The target is a DUF2175 domain-containing protein, with the sequence: MAQFKCYECSRDVNTGQKFTFTKKGSVHYDCFVSSKRKTIDPEKAEMLRTLSLILDSELTHLLNLLRISPEDEASKEIEKSKYKEIEKAAGETTRRIDEL

The starting binder is a nanobody, numbered sequentially along its chain: EVQLVESGGGLVQPGGSLRLSCAASGFDYYWYFDSWVRQAPGKGLEWIGRIFGNGTTEYNPSLKSLVTISRDNSKNTLYLQMNSLRAEDTATYYCAKQSIWLGLYLGDEDEFDYWGQGTTVTVSS

Backbone model:
Amino acid sequence: MAQFKCYECSRDVNTGQKFTFTKKGSVHYDCFVSSKRKTIDPEKAEMLRTLSLILDSELTHLLNLLRISPEDEASKEIEKSKYKEIEKAAGETTRRIDEL
Amino acid sequence: EVQLVESGGGLVQPGGSLRLSCAASGFDYYWYFDSWVRQAPGKGLEWIGRIFGNGTTEYNPSLKSLVTISRDNSKNTLYLQMNSLRAEDTATYYCAKQSIWLGLYLGDEDEFDYWGQGTTVTVSS
């Protein structure tokens, strides 16, 4: 199993934590937002806050899906489909933050 | 719509080299491992290796000396360089993508979310 490290804090990315991915690699949610806040143009600060809250919600949704742990195959397919939807949304939100 | 299209396959002599390409479309974020997998005639799937978003690679130990995986992010294209090819390397070669997020949480290294159609490499005199 590959181990991922946060490119902002150099600590491991562990299960149960909120994290995302950019072209730099893996990064904790808090590290990603904090780093961006330090360099953001003031006129973009509200957009950063908005996108950060959206990403937080998307990552929280993904973590909650892990707790379902369905046993039958039909329910597993529904959960997997939802993972893919939210994963895509979180990836797109991450990209928009990164481009600010 | 996500698409993966392999190219570069063909006939090559033993000892030769070949570079395969996998053009991806419909992907605009870095949440997937990019992988190469092959299937020799009458055999099962054999994992070749993968490349991570930060450029780190992992290889099947039995193939590590023969292959190199790289990616051109500007073209959204994955490459497989193969050297010193042997008859046993005859196979259909596929590119595939698997979720990094699901892989970390579920440990499901064999579950690929997207597959290309494959490109055939024949190593023969």

All structures and effects on binding described here are computed, not measured.

The first candidate mutates binder glutamate 111, a CDR3 residue salt-bridged to target Lys80, to asparagine. Introduced into this binder, the mutation is predicted to be neutral for binding. Asn111 still lies against Lys80 and hydrogen-bonds to target Lys84, which may offset the lost charge pair. The starting design remains the template, the best design so far, on which each candidate is built.

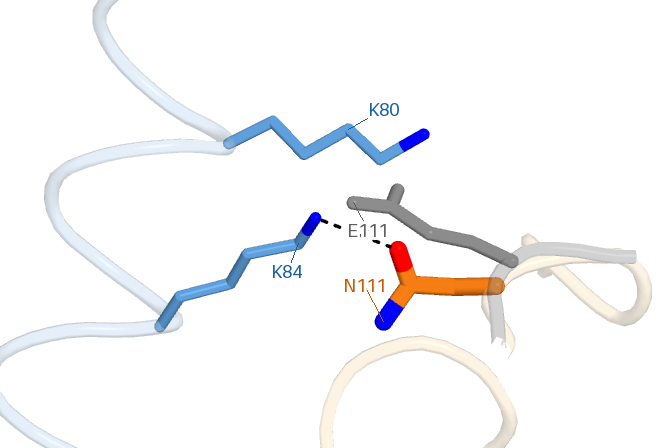
Glutamate 111 to asparagine beside target Lys80 and Lys84, with the old side chain overlaid in gray, the new in orange and the target residues in blue. The close-ups each come from a single predicted structure, whose polar contacts are dashed; a bond that most other predictions lack is treated as absent in the text.

The next candidate combines tyrosine 30 to glutamine with tyrosine 105 to leucine. In CDR1, Tyr30 rests on target Thr22 and Lys23; in CDR3, Tyr105 contacts target Thr15, Phe19, Leu63 and Leu66 and hydrogen-bonds to the backbone of Gly16 and Gln17. With this pair, predicted binding suffers. No reliable pose emerges, and although leucine cannot make tyrosine's side-chain hydrogen bonds, neither mutation can be blamed alone.

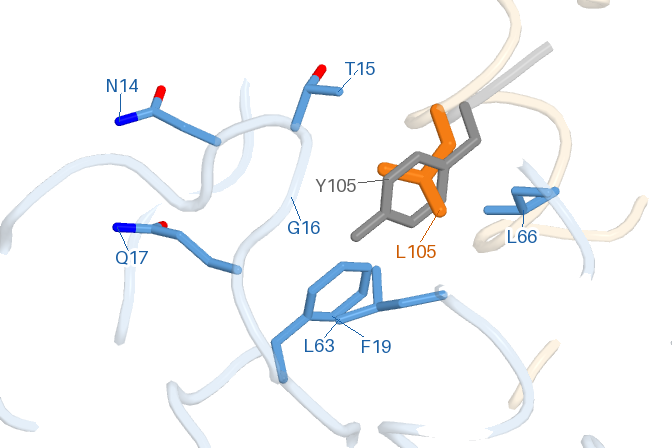
Tyrosine 105 to leucine, with target Thr15, Gly16, Gln17, Phe19, Leu63 and Leu66.

Binder Ser99 hydrogen-bonds to target Glu87. When introduced into the template, serine 99 to aspartate is expected to impair binding. The resulting pose is uncertain, but repulsion between two neighbouring carboxylates is a plausible cause.

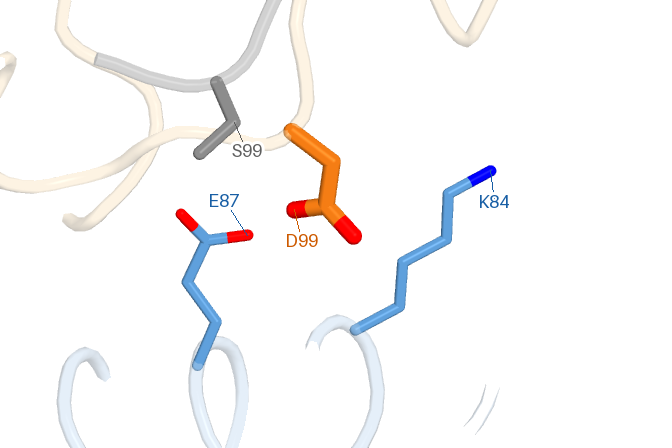
Serine 99 to aspartate, laid onto the earlier pose beside target Lys84 and Glu87.

Binder Trp31 hydrogen-bonds to target Thr20 and also lies against Phe21, Leu59, Leu62, Glu87, Ala90 and Gly91. Tryptophan 31 to threonine is a predicted setback for binding. The variant cannot be placed with confidence, but threonine is probably too small to cover this largely nonpolar surface.

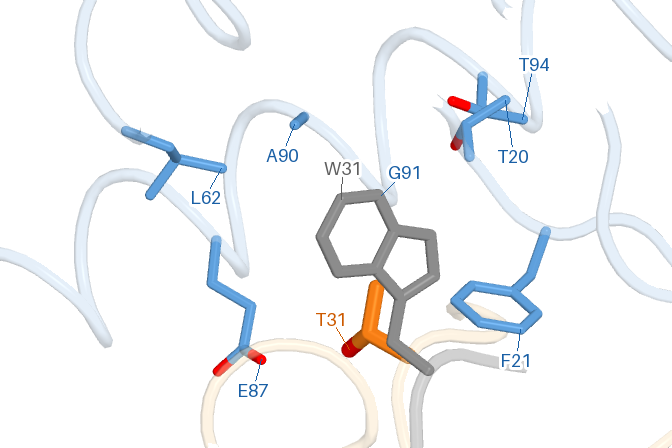
Tryptophan 31 to threonine, with target Thr20, Phe21, Leu62 and Glu87.

Tyrosine 29 to leucine comes together with isoleucine 100 to valine. Binder Tyr29 has no stable partner, whereas Ile100 sits against target Phe4 and Phe21. For this combination, modelled binding weakens. A shorter side chain may reach those rings less well, but the pose is unresolved and the two effects cannot be separated.

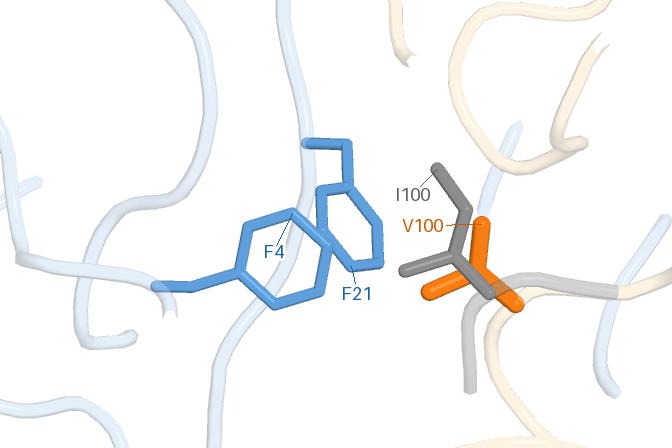
Isoleucine 100 to valine, with target Phe4 and Phe21.

Another candidate pairs tyrosine 30 to arginine with glutamate 111 to aspartate, altering the binder's contacts with target Thr22 and Lys23 and with Lys80, respectively. Together, the mutations are predicted to impair binding severely. There is no dependable structure to inspect; arginine might repel Lys23, and aspartate might fall short of Lys80.

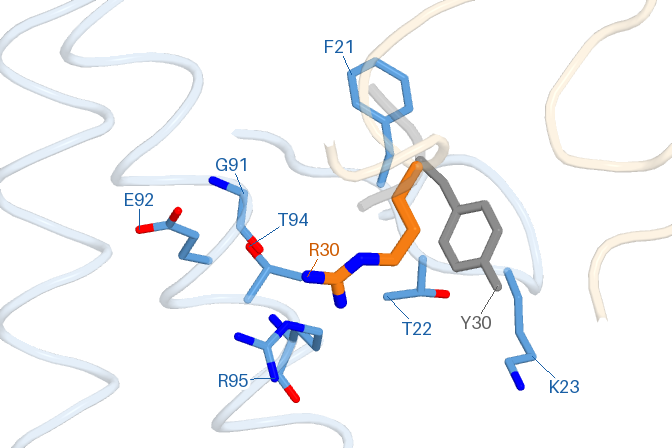
Tyrosine 30 to arginine, laid onto the earlier pose near target Phe21, Thr22, Lys23 and Arg95.

Binder Leu102 leans on target Tyr83. Introduced into the still unchanged template, leucine 102 to arginine is a predicted improvement for binding. Arg102 keeps the Tyr83 contact and forms a salt bridge with target Glu87, although binder Asp113 loses its bridge to target Lys84. Arginine probably suits this helix because its aliphatic stem packs while its tip pairs with the acid. The mutation is carried forward.

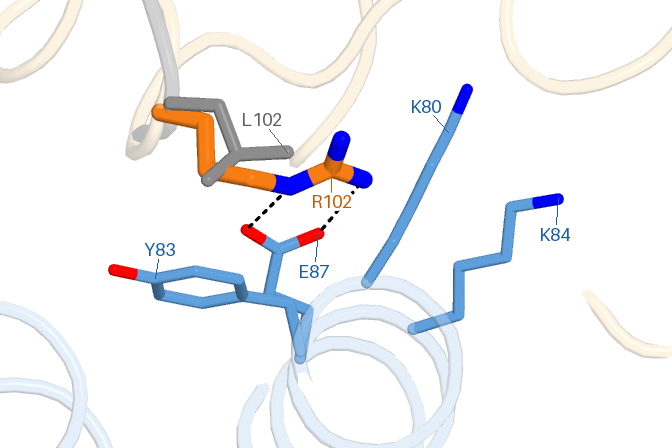
Leucine 102 to arginine, with target Lys80, Tyr83, Lys84 and Glu87.

In the new template, binder Leu106 contacts target Leu66. With leucine 106 to arginine, computed binding is essentially unaffected. Arg106 exchanges that contact for a salt bridge with target Glu79, apparently an even trade, and the template keeps leucine.

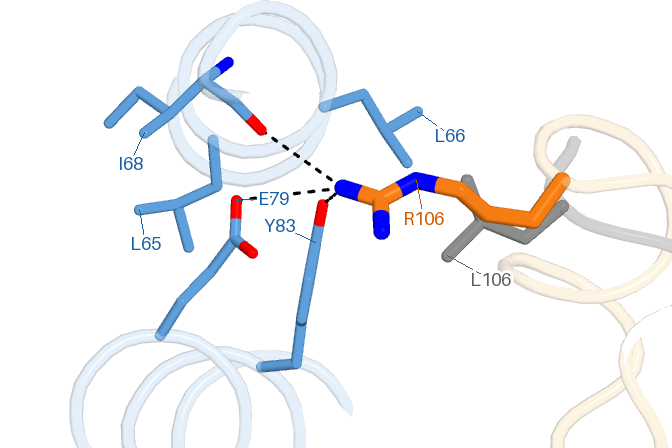
Leucine 106 to arginine, with target Leu66, Ile68, Glu79 and Tyr83.

Glutamate 111 to tyrosine replaces the binder's salt-bridge partner for target Lys80. When introduced, it greatly impairs predicted binding. Tyr111 only grazes target Lys80 and Lys84, and binder Arg102 loses its packing against target Glu87. Since asparagine is tolerated in the starting design, the lysines may need a well-placed polar partner more than a charge as such.

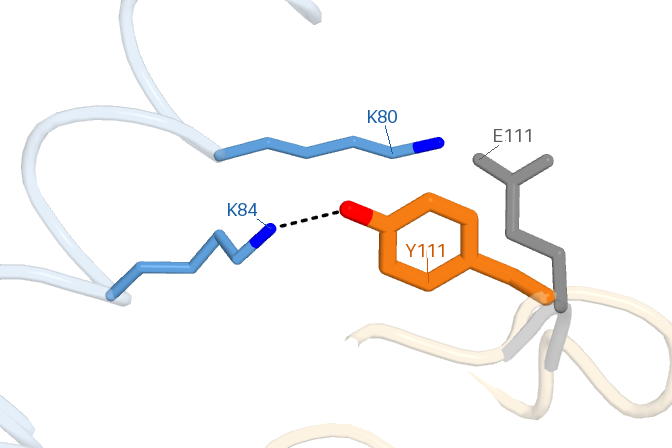
Glutamate 111 to tyrosine, with target Lys80 and Lys84.

Leucine 106 to valine shortens the binder side chain that meets target Leu66. In this template, it is a setback for modelled binding. Val106 scarcely reaches Leu66, and binder Arg102 again loses its packing on target Glu87. Unlike arginine, valine seems to give up contact with nothing in return.

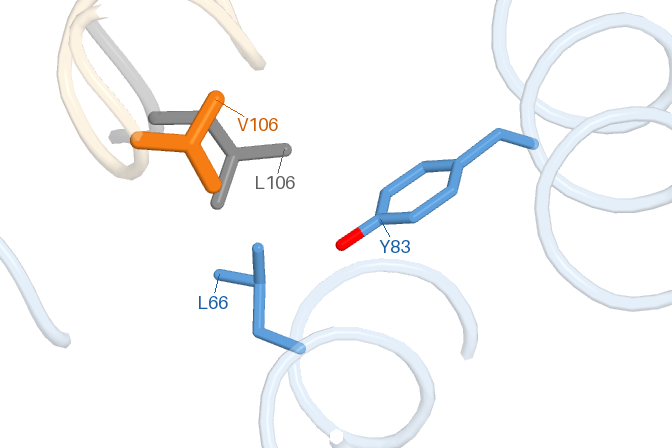
Leucine 106 to valine, with target Leu66 and Tyr83.

Binder Gly103 makes no consistent contact with the target. On mutation of glycine 103 to leucine, predicted binding improves. Leu103 itself only brushes target Met1 and Phe4, but binder Phe52 now meets target Ala2, and the backbone of binder Leu104 hydrogen-bonds to target Thr15. The benefit may be indirect, with a less flexible residue steadying CDR3. Leu103 joins Arg102 in the template.

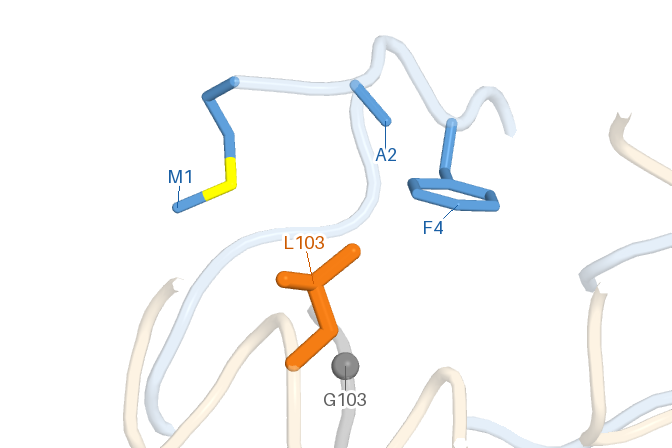
Glycine 103 to leucine, with target Met1, Ala2 and Phe4.

Isoleucine 100 to leucine is next combined with leucine 106 to arginine. Binder Ile100 contacts target Phe4 and Phe21, and Leu106 now touches target Leu66 and Tyr83. When introduced together, the mutations are expected to improve binding. Leu100 retains both phenylalanines, while Arg106 packs against Leu66, hydrogen-bonds to the target backbone at Leu66 and Ile68, and pairs with Glu79. Binder Thr56 and Glu111 also gain contacts with target Ala2 and Tyr83, respectively. The arginine's network may contribute, but that mutation alone is neutral in an earlier template, so the credit belongs to the pair. Both are carried forward.

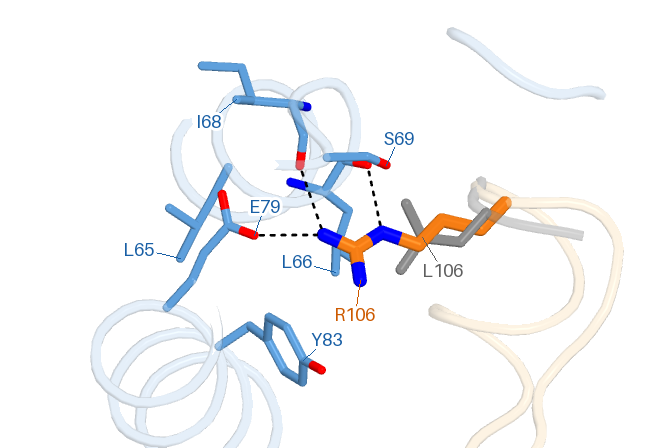
Leucine 106 to arginine, with target Leu66, Ile68, Ser69, Glu79 and Tyr83.

Tryptophan 31 to threonine recurs in this template, where binder Trp31 covers target Phe21, Glu87, Lys88 and Gly91. The mutation is a predicted setback for binding. Thr31 keeps only Phe21, and several CDR3 contacts lapse. New packing of binder Tyr29 on target Gly91 and Glu92 apparently cannot replace the broad indole ring.

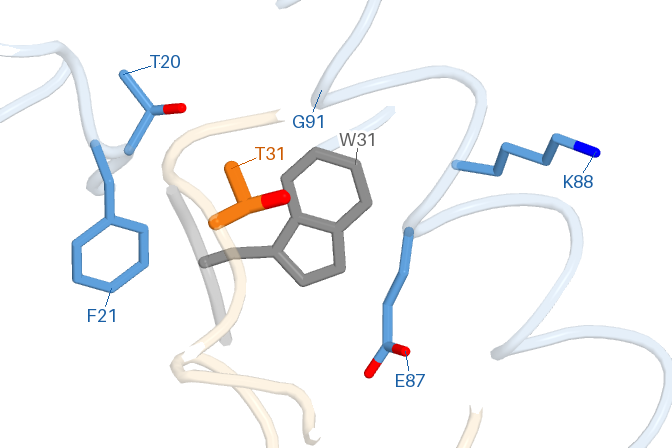
Tryptophan 31 to threonine, with target Phe21, Glu87, Lys88 and Gly91.

In CDR2, binder Phe52 lies on target Ala2 and Phe4. With phenylalanine 52 to asparagine, computed binding suffers greatly. Asn52 finds no lasting partner, and binder Thr56 and Glu58 lose their hold on Ala2. The aromatic ring probably anchors the target's N-terminal segment in a way a small amide cannot.

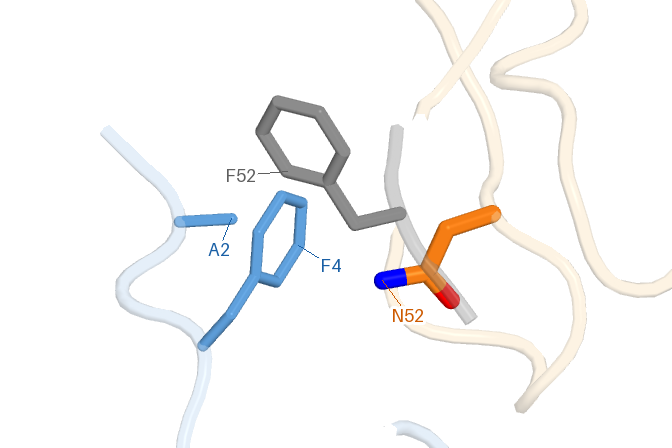
Phenylalanine 52 to asparagine, with target Ala2 and Phe4.

Asparagine 54 to isoleucine accompanies arginine 106 to threonine. Binder Asn54 only skims target Gln3, whereas Arg106 engages target Leu66, Ile68 and Glu79. When introduced into the template, the pair sharply impairs predicted binding. Ile54 has no persistent contact, and Thr106 touches only target Tyr83. Losing the arginine's salt bridge and hydrogen bonds is a likely factor, though the mutations are not tested separately.

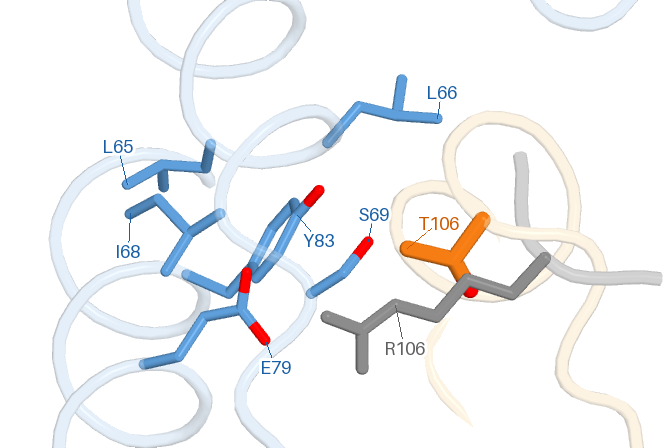
Arginine 106 to threonine, with target Leu66, Ile68, Glu79 and Tyr83.

Glutamate 109 to aspartate alters a CDR3 residue with no settled target contact. Introduced into this binder, it is a neutral change for modelled binding. Asp109 is likewise unengaged, which probably explains the tolerance, although binder Arg106 loses its hydrogen bond to the backbone of target Leu66. The template keeps glutamate.

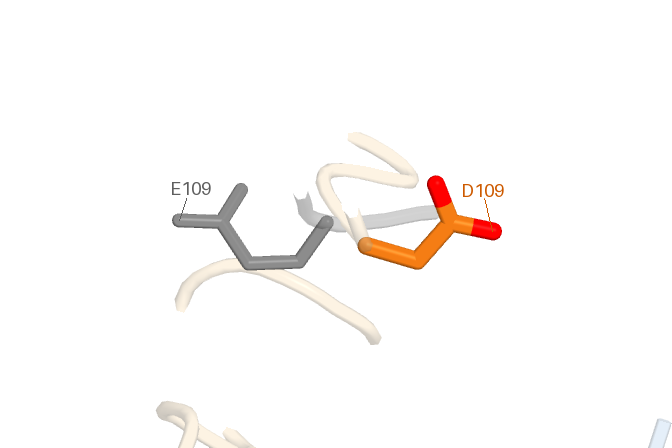
Glutamate 109 to aspartate, with no target residue near enough to be drawn.

Binder Tyr30 now spans target Phe21, Thr22 and Lys23. In the case of tyrosine 30 to aspartate, predicted binding suffers. Asp30 keeps these neighbours and adds a salt bridge to Lys23, while binder Glu111 loses its packing on target Tyr83. The contacts do not readily explain the result; the ring's larger surface may matter more than a charge pair.

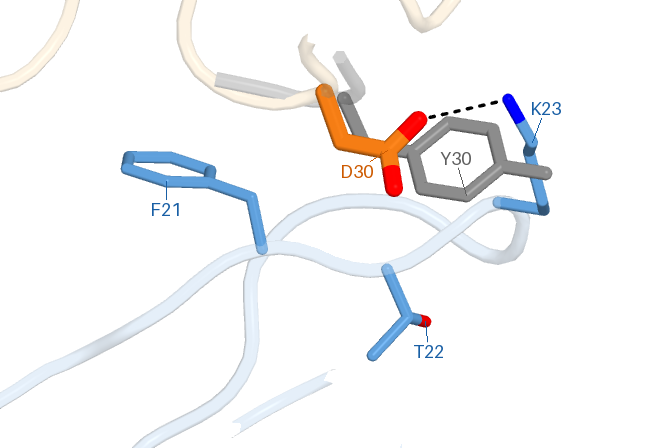
Tyrosine 30 to aspartate, with target Phe21, Thr22 and Lys23.

Binder Glu58 touches target Met1 and hydrogen-bonds to the backbone of Ala2. When introduced, glutamate 58 to arginine has no appreciable effect on predicted binding and is not retained. Arg58 makes only glancing contact with Met1, suggesting that the glutamate's interactions contribute little.

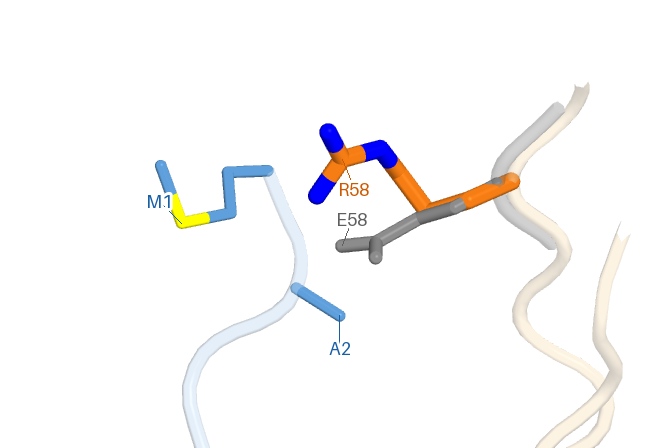
Glutamate 58 to arginine, with target Met1 and Ala2.

The best design overall carries isoleucine 100 to leucine, leucine 102 to arginine, glycine 103 to leucine and leucine 106 to arginine. Its interface is modelled with confidence, and it is predicted to bind far better than the start. Its sequence is: EVQLVESGGGLVQPGGSLRLSCAASGFDYYWYFDSWVRQAPGKGLEWIGRIFGNGTTEYNPSLKSLVTISRDNSKNTLYLQMNSLRAEDTATYYCAKQSLWRLLYRGDEDEFDYWGQGTTVTVSS

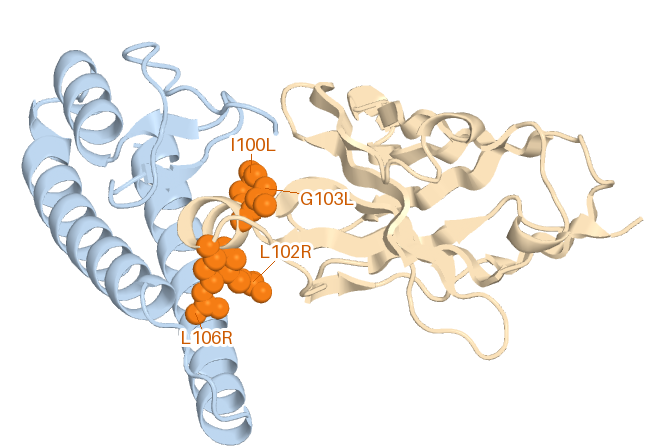
The final complex, with the target in pale blue, the binder in pale orange and the side chains that differ from the start as orange spheres.

Against this target, the predictions favor large nonpolar side chains backed by well-placed charges. Aromatic binder residues appear to carry much of the interface: Tyr30 and Trp31 around target Phe21, and Phe52 on target Ala2 and Phe4. In the final model, binder Trp101 and Tyr105 also cover target Phe19 and nearby helical leucines, although neither is tested alone. Leucine at binder position 100 fits against target Phe4 and Phe21, and leucine is favored over glycine at 103.

Along the target's helical face, the predictions favor binder arginines at 102 and, in the company of Leu100 and Leu103, at 106, facing target Glu87 and Glu79. They also favor serine over aspartate at binder position 99, and glutamate or asparagine at 111, near target Lys80 and Lys84. Binder positions 58 and 109 tolerate the substitutions tried. The changes to avoid are small polar replacements for the rings at 30, 31 and 52, an acid at 99, a short branched residue at 106, and a bulky ring at 111.